A valine in a helical stretch near the target's C terminus lies against three aromatic side chains of the starting nanobody. The target is methylated-DNA--protein-cysteine methyltransferase from Methanocaldococcus jannaschii.

Target sequence: MIIQIEEYFIGMIFKGNQLVRNTIPLRREEIFNFMDGEVVSNPEDEHLKVAEIILKLYFAEIDDKKVRELISYKLEVPEFTKKVLDIVKDIEFGKTLTYGDIAKKLNTSPRAVGMALKRNPLPLIIPCHRVVAKNSLGGYSYGLDKKKFILERERLNMVSFKFNKVY

Starting nanobody: DVQLVESGGGLVQPGGSLRLSCAASGFTFSSYYMGWFRQAPGKEREFIGSISTSSGSTFYAVSEKGRFTISRDNSKNTLYLQMNSLRPEDTAVYYCAAWRIVDNEFTAYWGQGTLVTVSS

This is the structural model for those sequences.
């Protein structure tokens, strides 16, 4: 299904009540390059809530660790990909690891890590955008302009997550 | 010696405007993200918004649409908050903050605050 919120389109695939695949928020001219489907004119409340949460993640308005507690999702990927994505879940908001850092942890190559990250079915929820090359952004399925945008928003907003709880 | 010193607070009538300043010293100002927070009596500290290092990109809390504008002048090492259409609920101590991440290490500094009172 595809849900529109303002100018953004968010693709989602559910199995029962579990999210199994999503897109990042995309413009009308982009969304159908990443997911086939109809734009739902009257979405159910639970689907609209998930789409709103994905939009908040894109603008760095909510922590991905909290989202993984709020959303029912299922990670359907090969075992190696799951190991890579489990490390990615632990990368803190506003921080990064390199492909090499993850490769060392799993005793594998940076190229194998990169290929596994390309298979991430749950972008933003599992923050693969936080994995970069040593001297560059590396790659991103949605393009490097989107990766740069997400990372910059996280850095702009990380103080609100570190200090709002102190009171 | 890092210092962030807020100024420009005071008493203002509802509907009025104020411009707060935050003078920074003791660090490379252009290398830091900057932002504003406020704390009303008996309430938790509230994020207002932030501004990037040199690009001028801003981010505002959802609740603070259209009335407040954050800017910075890197040549003067100063952060600004323009507040318009002020209301009694904007009464708070306003704090300036600066932060950066280098090699995944988070560094942050806070000012002591400036009081804004919005009252008839």
């Amino acid at each position: 299904m595809i849900i529109q919120i303002e100018e953004y389109f968010i693709g989602m695939i559910f199995k029962g009540n579990q999210l199994v695949r999503n897109t990042i928020p995309l413009r009308r001219e982009e969304i159908f390059n990443f997911m086939d489907g109809e734009v739902v004119s009257n979405p159910e409340d639970e689907h609209l809530k998930v789409a709103e949460i994905i939009l908040k993640l894109y603008f760095a308005e909510i922590d991905d660790k909290k989202v993984r507690e709020l959303i029912s999702y299922k990670l359907e990927v090969p075992e190696f990909t799951k190991k890579v994505l489990d490390i990615v879940k632990d990368i803190e908001f506003g921080k990064t690891l390199t492909y090499g850092d993850i490769a060392k942890k799993l005793n594998t190559s940076p190229r194998a890590v990169g290929m596994a990250l390309k298979r991430n079915p749950l972008p933003l929820i599992i923050p693969c955008h936080r994995v970069v090359a040593k001297n560059s952004l590396g790659g991103y399925s949605y393009g490097l302009d989107k990766k740069k945008f997400i990372l910059e928003r996280e850095r702009l907003n990380m103080v609100s997550f570190k200090f709002n709880k102190v009171y | 010696d890092v210092q962030l010193v807020e100024s420009g607070g005071g008493l203002v009538q509802p509907g009025g405007s104020l411009r707060l300043s935050c003078a920074a010293s003791g660090f490379t100002f252009s290398s830091y993200y900057m932002g504003w927070f406020r704390q009303a009596p008996g309430k938790e500290r509230e994020f207002i918004g932030s501004i990037s290092t040199s690009s001028g990109s801003t981010f505002y809390a959802v609740s603070e649409k259209g009335r407040f504008t954050i800017s910075r002048d890197n040549s003067k090492n100063t952060l600004y908050l323009q507040m318009n259409s002020l209301r009694p609920e904007d009464t708070a101590v306003y704090y300036c903050a600066a932060w950066r991440i280098v090699d995944n290490e988070f560094t942050a500094y806070w000012g002591q605050g400036t009081l804004v009172t919005v009252s008839s």

Every structure here is predicted, and every binding outcome is computed from those structures rather than measured. Numbering is sequential along each chain, with no antibody scheme, and residues are the binder's unless marked as the target's. The starting nanobody is the first running best.

## Design 1

Problem: In CDR2, S52 grazes target E152 and L156, and S57 grazes target L156. In CDR3, I101 rests against target R155 and M158. Could S52F, S57T and I101P cost the binder some grip?

Solution: Yes, the predicted grip loosens. No reliable pose emerges, and the three effects cannot be separated.

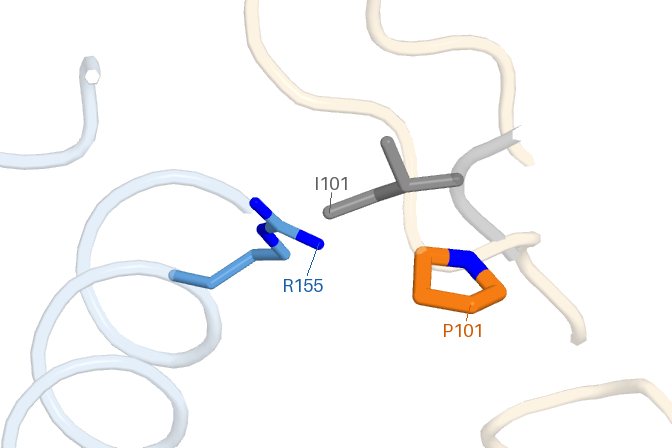
I101P near target R155, with the old binder overlaid on the new pose (old side chain gray, new orange, target residues blue). These views use one predicted model apiece and draw its polar contacts as dashes; the text follows the consensus of the predictions, so the two can differ.

## Design 2

Problem: S52 lightly touches target E152 and L156. In what direction, if any, would S52N alone move binding?

Solution: Downward, by prediction. The pose is too uncertain for contacts to explain why.

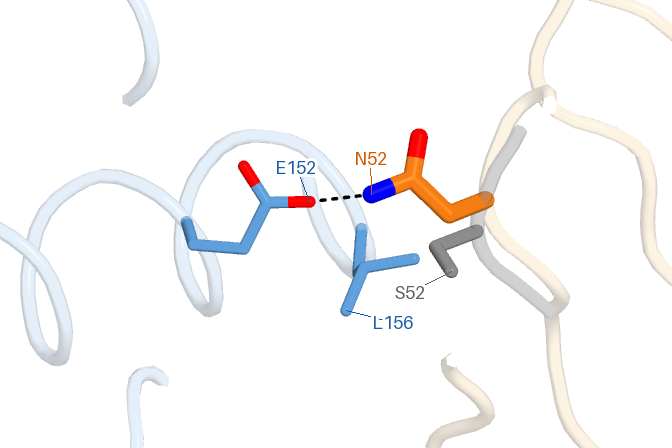
S52N with target E152 and L156.

## Design 3

Problem: I51 in CDR2 just reaches target L156. Should I expect I51V to leave binding intact, or change it?

Solution: Expect a change for the worse. No dependable pose results. Perhaps the lost carbon helps support CDR2.

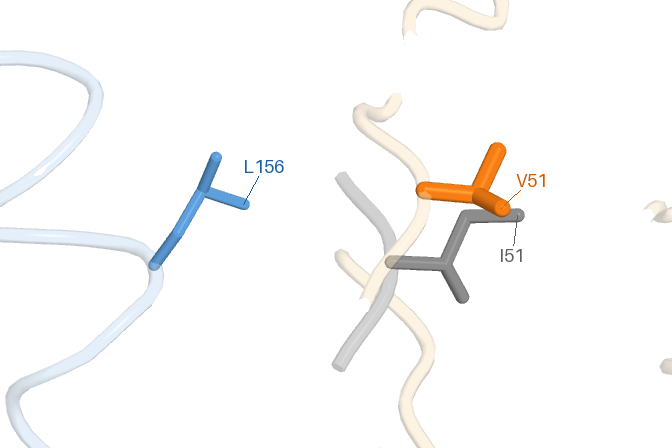
I51V with target L156.

## Design 4

Problem: Y33 in CDR1 hydrogen-bonds to target E152 and lies against target E152, R155 and L156. Does Y33W make this a weaker binder?

Solution: Yes, it is predicted to be far weaker, with no trustworthy pose. Tryptophan is bulkier and lacks the hydroxyl, so it probably cannot reproduce tyrosine's fit.

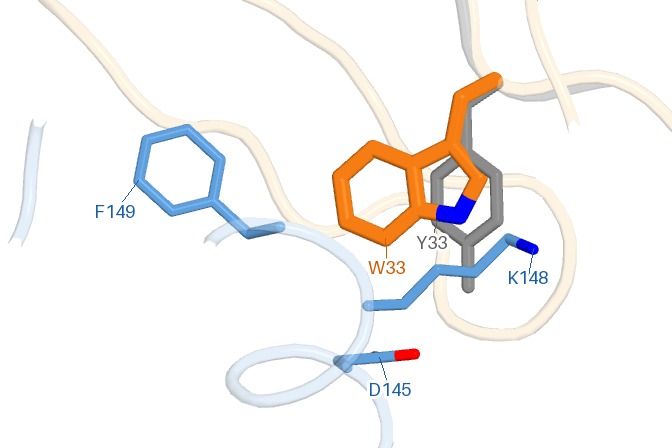
Y33W with target D145, K148 and F149, the old binder overlaid on the new pose.

## Design 5

Problem: W99 in CDR3 hydrogen-bonds to the backbone of target R155 and contacts target V159. What's the binding verdict on W99M?

Solution: Unfavorable: weaker predicted binding. The pose is uncertain, and a flexible methionine may substitute poorly for a rigid ring.

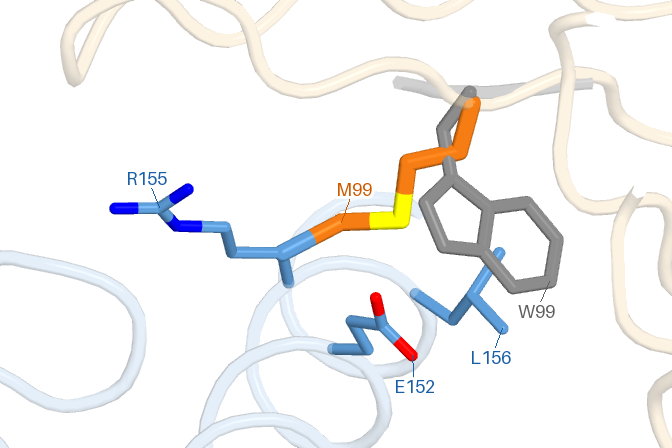
W99M with target E152, R155 and L156, the old binder overlaid on the new pose.

## Design 6

Problem: S52 grazes target E152 and L156, G56 in CDR2 has no consistent contact, and I101 meets target R155 and M158. Could S52N, G56S and I101V cost some grip?

Solution: No, the modelled grip tightens, and this becomes the running best. N52 hydrogen-bonds to target E152, V101 retains target M158, and S50 gains packing against target L156, although F106 loses target F163. Since S52N alone fares worse, its effect seems to depend on one or both companions.

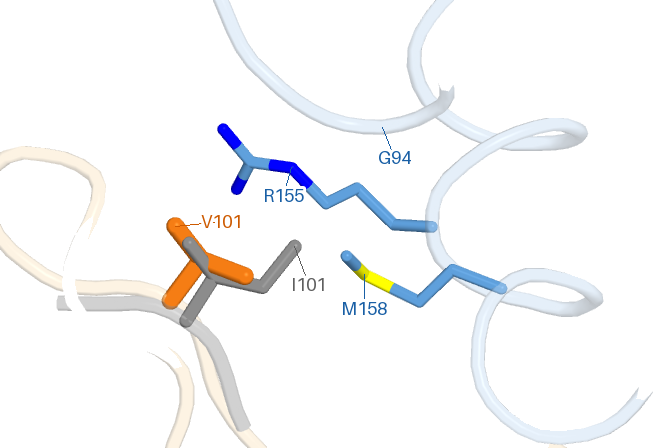
I101V with target G94, R155 and M158.

## Design 7

Problem: A108 in CDR3 now has no consistent target contact. Which way, if any, would A108D move binding?

Solution: Downward, in the prediction. D108 only brushes target V159 and K162, and T58 loses its hydrogen bond to target R153 amid other contact changes. A carboxylate may be costly beside this largely nonpolar patch.

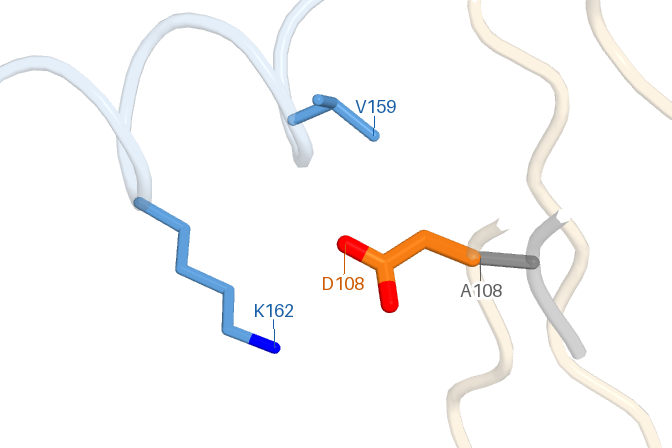
A108D with target V159 and K162.

## Design 8

Problem: F106 in CDR3 covers target M158, V159 and K162. Should I expect F106K to leave binding intact?

Solution: Expect a large change for the worse. No reliable pose remains. The likely cause is trading a hydrophobic ring for a positive charge near a target lysine.

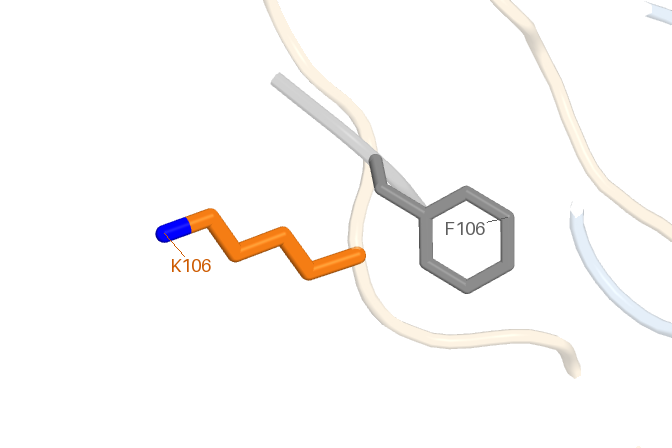
F106K, the old binder overlaid on the new pose, with no target residue near enough to draw.

## Design 9

Problem: W99 now contacts target L156, M158 and V159 and still bonds to the backbone of target R155. Does W99M weaken this running best?

Solution: Yes, computed binding is weaker. The pose shifts, M99 meets target F163, and Y33 loses its hydrogen bond to target E152. A ring here may keep the binder aligned.

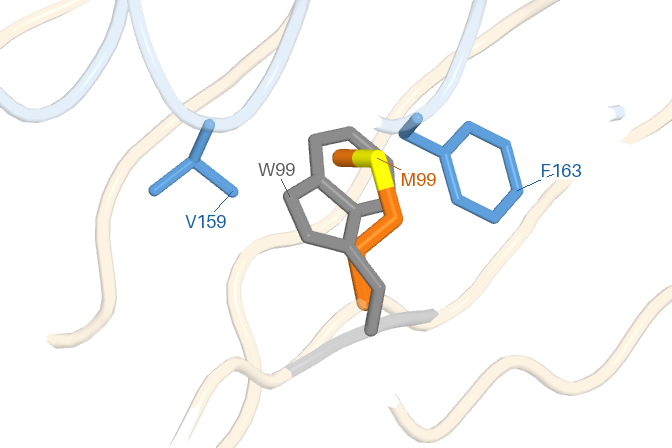
W99M with target V159 and F163, the old binder overlaid on the new pose.

## Design 10

Problem: I51 grazes target L156, F59 in CDR2 lies against target E61, R153, L156 and N157, and W99 engages target R155, L156, M158 and V159. What's the verdict on I51F, F59Y and W99M?

Solution: Unfavorable: far weaker predicted binding, without a dependable pose. W99M is harmful alone, and the others may add to the loss.

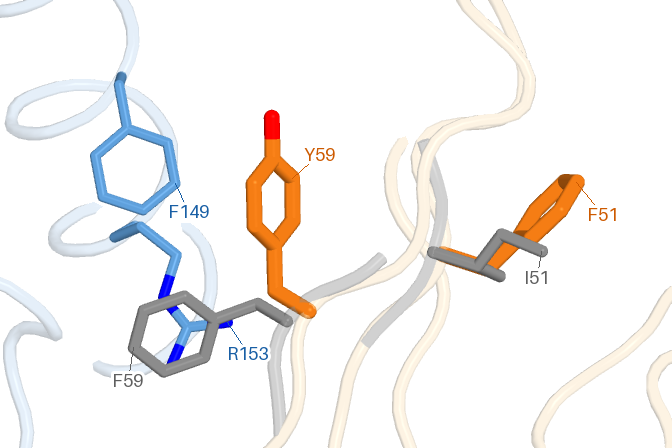
F59Y and I51F with target F149 and R153, the old binder overlaid on the new pose.

## Design 11

Problem: N52 bonds to target E152, R100 in CDR3 has no lasting contact, and F106 covers target M158, V159 and K162. Could N52G, R100N and F106I cost some grip?

Solution: Yes, the predicted grip loosens greatly, and the pose is unresolved. Losing both an amide and a ring could explain it, but no replacement is isolated.

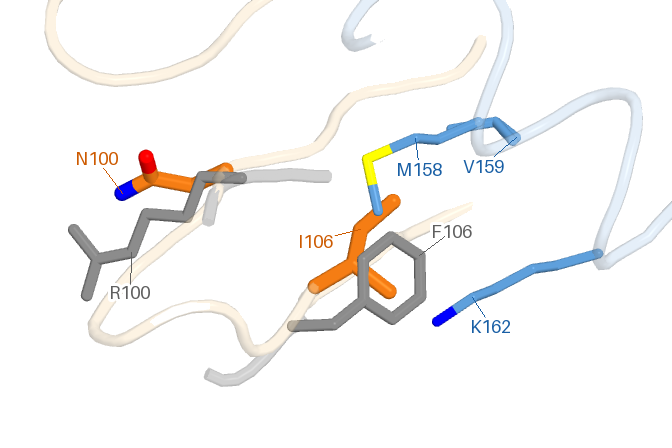
F106I and R100N with target M158, V159 and K162.

## Design 12

Problem: N52 bonds to target E152. In CDR3, V102 makes no regular contact and N104 bonds to the backbone of target T96. Where would N52R, V102L and N104D move binding?

Solution: Far downward, by prediction. Arginine could in principle pair with the target's glutamate, but no reliable pose supports that or explains the loss.

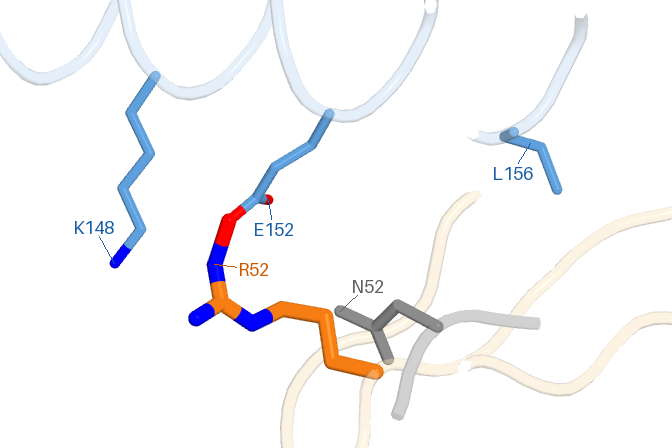
N52R with target K148, E152 and L156.

## Design 13

Problem: F59 contacts target E61, R153, L156 and N157, V101 meets target M158, and N104 bonds to target T96. Should I expect F59M, V101D and N104W to change binding?

Solution: Yes, expect it to be much worse. The pose is doubtful. Charge beside the target's methionine or bulk at binder position 104 may contribute.

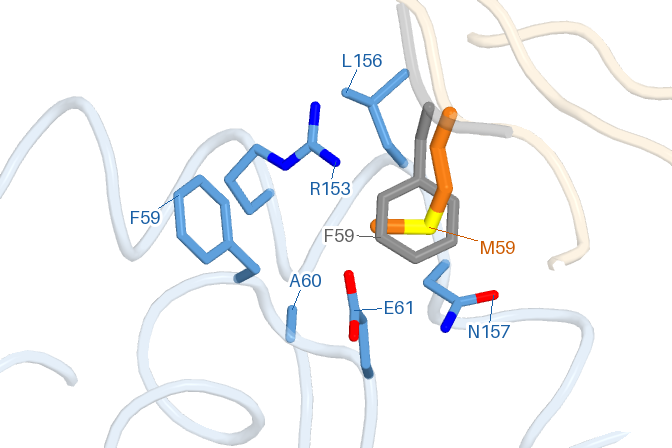
Binder F59M with the target's own F59, E61, R153, L156 and N157.

## Design 14

Problem: W99 bonds to target R155 and lies against target L156, M158 and V159. Does W99L make a weaker binder?

Solution: Yes, far weaker in the prediction, with no settled pose. As with methionine, hydrophobic character alone seems insufficient.

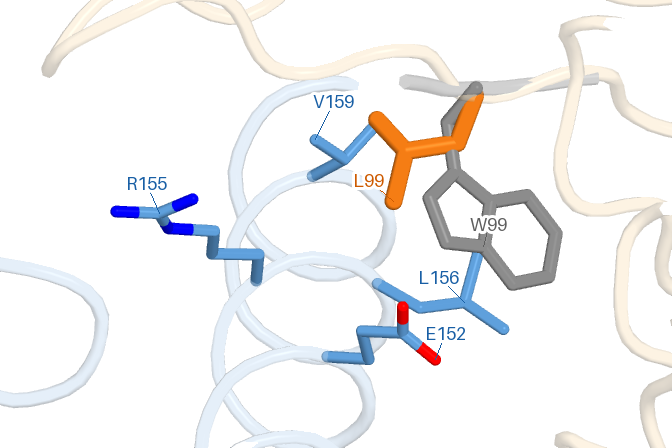
W99L with target E152, R155, L156 and V159, the old binder overlaid on the new pose.

## Design 15

Problem: N52 touches and hydrogen-bonds to target E152. What's the verdict on N52S, which restores the starting residue?

Solution: Unfavorable: weaker computed binding. S52 only skims target E152 and L156, and W99 loses target L156. Asparagine helps in this background, probably because its longer side chain reaches the carboxylate.

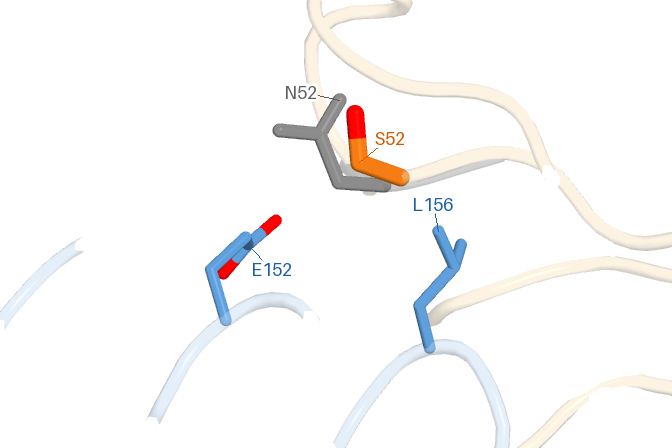
N52S with target E152 and L156.

## Design 16

Problem: V101 rests against target M158. Could V101F cost the binder some grip?

Solution: Yes, the modelled grip loosens sharply. No credible pose emerges. A space that accepts valine or isoleucine may be too tight for a ring.

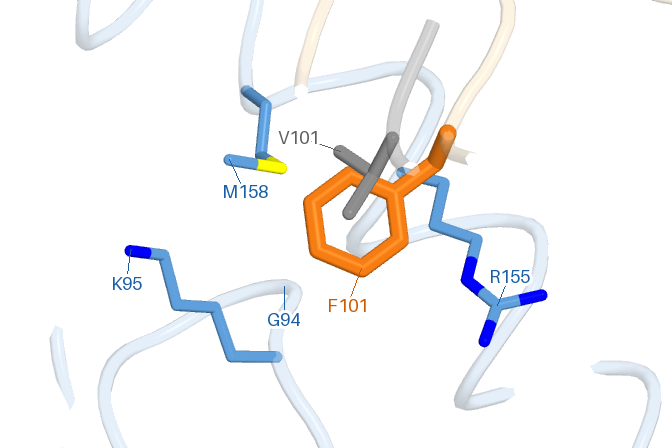
V101F with target G94, K95, R155 and M158.

## Design 17

Problem: W99 bonds to the backbone of target R155 and contacts target L156, M158 and V159. In what direction, if any, would W99F move binding?

Solution: Upward, by prediction, giving a new running best. F99 keeps only target V159, but framework F47 gains that valine too, and F106 and A108 regain target F163. The hydrogen bond appears dispensable. A smaller ring may let its neighbors settle while keeping a flat face that methionine and leucine lack.

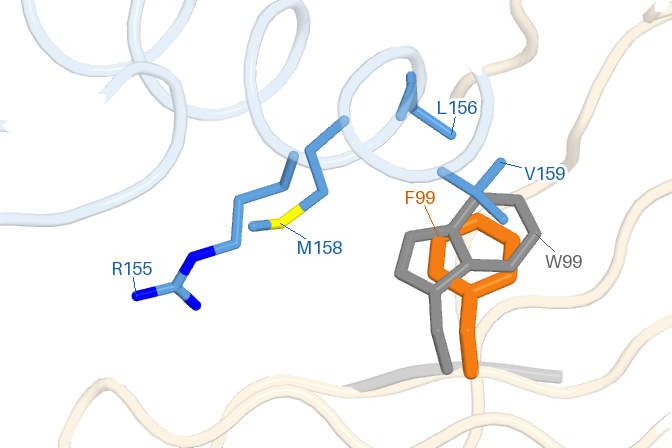
W99F with target R155, L156, M158 and V159.

## Design 18

Problem: N104 now touches target K95, hydrogen-bonds to it through the binder's backbone, and bonds to the backbone of target T96. Should I expect N104D to leave binding intact?

Solution: Expect a large change for the worse. D104 still contacts both residues but loses the bond to target K95, while V101 and F106 lose target M158. Despite the nearby lysine, replacing an amide with a charged acceptor probably unsettles CDR3.

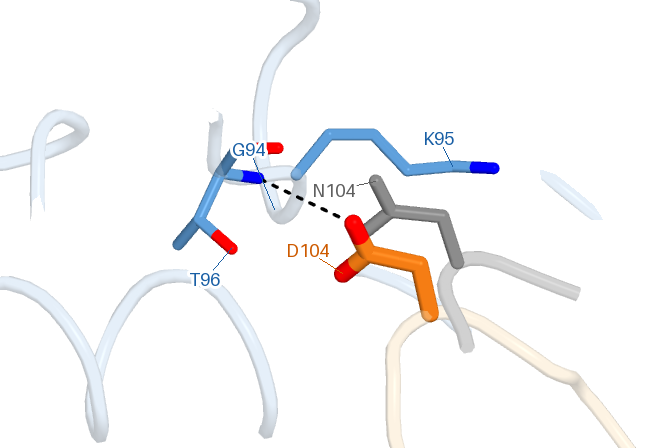
N104D with target G94, K95 and T96.

## Design 19

Problem: F59 lies against target A60, E61, R153, L156 and N157. What's the binding verdict on F59S?

Solution: Favorable: stronger predicted binding, and a new running best. S59 hydrogen-bonds to target R153 and N157 while still touching target L156. A small hydroxyl likely suits this polar edge better than a phenyl ring.

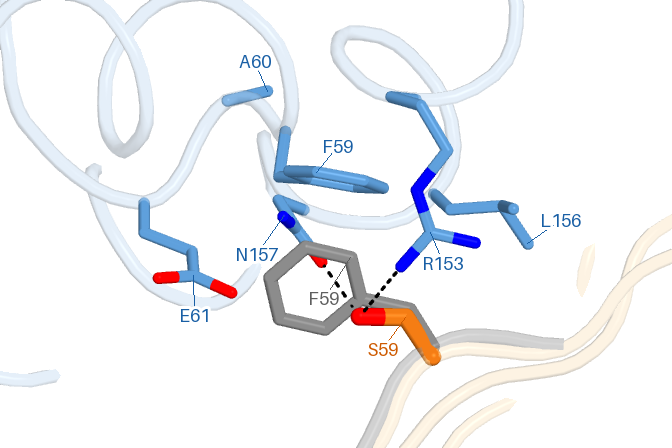
Binder F59S with the target's own F59, A60, E61, R153, L156 and N157.

## What this target wants

Design 19 is the overall best, carrying S52N, G56S, F59S, W99F and I101V. It is predicted to bind far better than the start, with moderate confidence in its modelled interface.

Final sequence: DVQLVESGGGLVQPGGSLRLSCAASGFTFSSYYMGWFRQAPGKEREFIGSINTSSSSTSYAVSEKGRFTISRDNSKNTLYLQMNSLRPEDTAVYYCAAFRVVDNEFTAYWGQGTLVTVSS

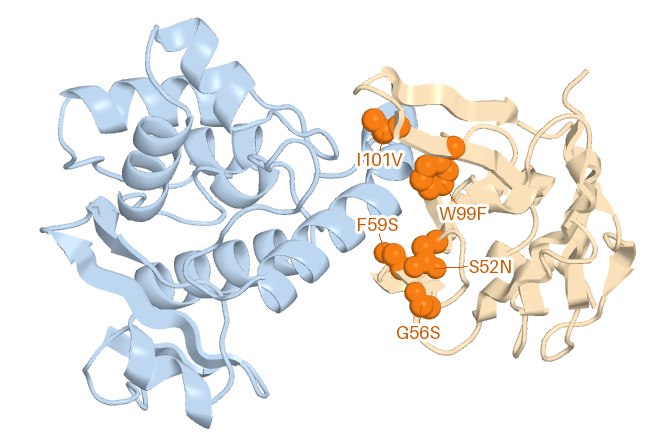
The final complex, with the target pale blue, the binder pale orange and side chains that differ from the start as orange spheres.

The predictions favor an aromatic surface over target M158, V159 and F163. Phenylalanines at binder positions 99 and 106 supply it alongside the framework's F37, F47 and W110, three residues left untested. Compact nonpolar side chains suit binder positions 101 and 108.

Around that center, they favor neutral hydrogen-bonding groups: Y33 and N52 for target E152, S59 for target R153 and N157, and N104 for target K95 and T96. The benefit of N52 appears only alongside G56S and I101V, whose separate contributions remain unknown.

They disfavor methionine or leucine at binder position 99, tryptophan at 33, phenylalanine at 101, valine at 51, aspartate at 104 or 108, and lysine at 106.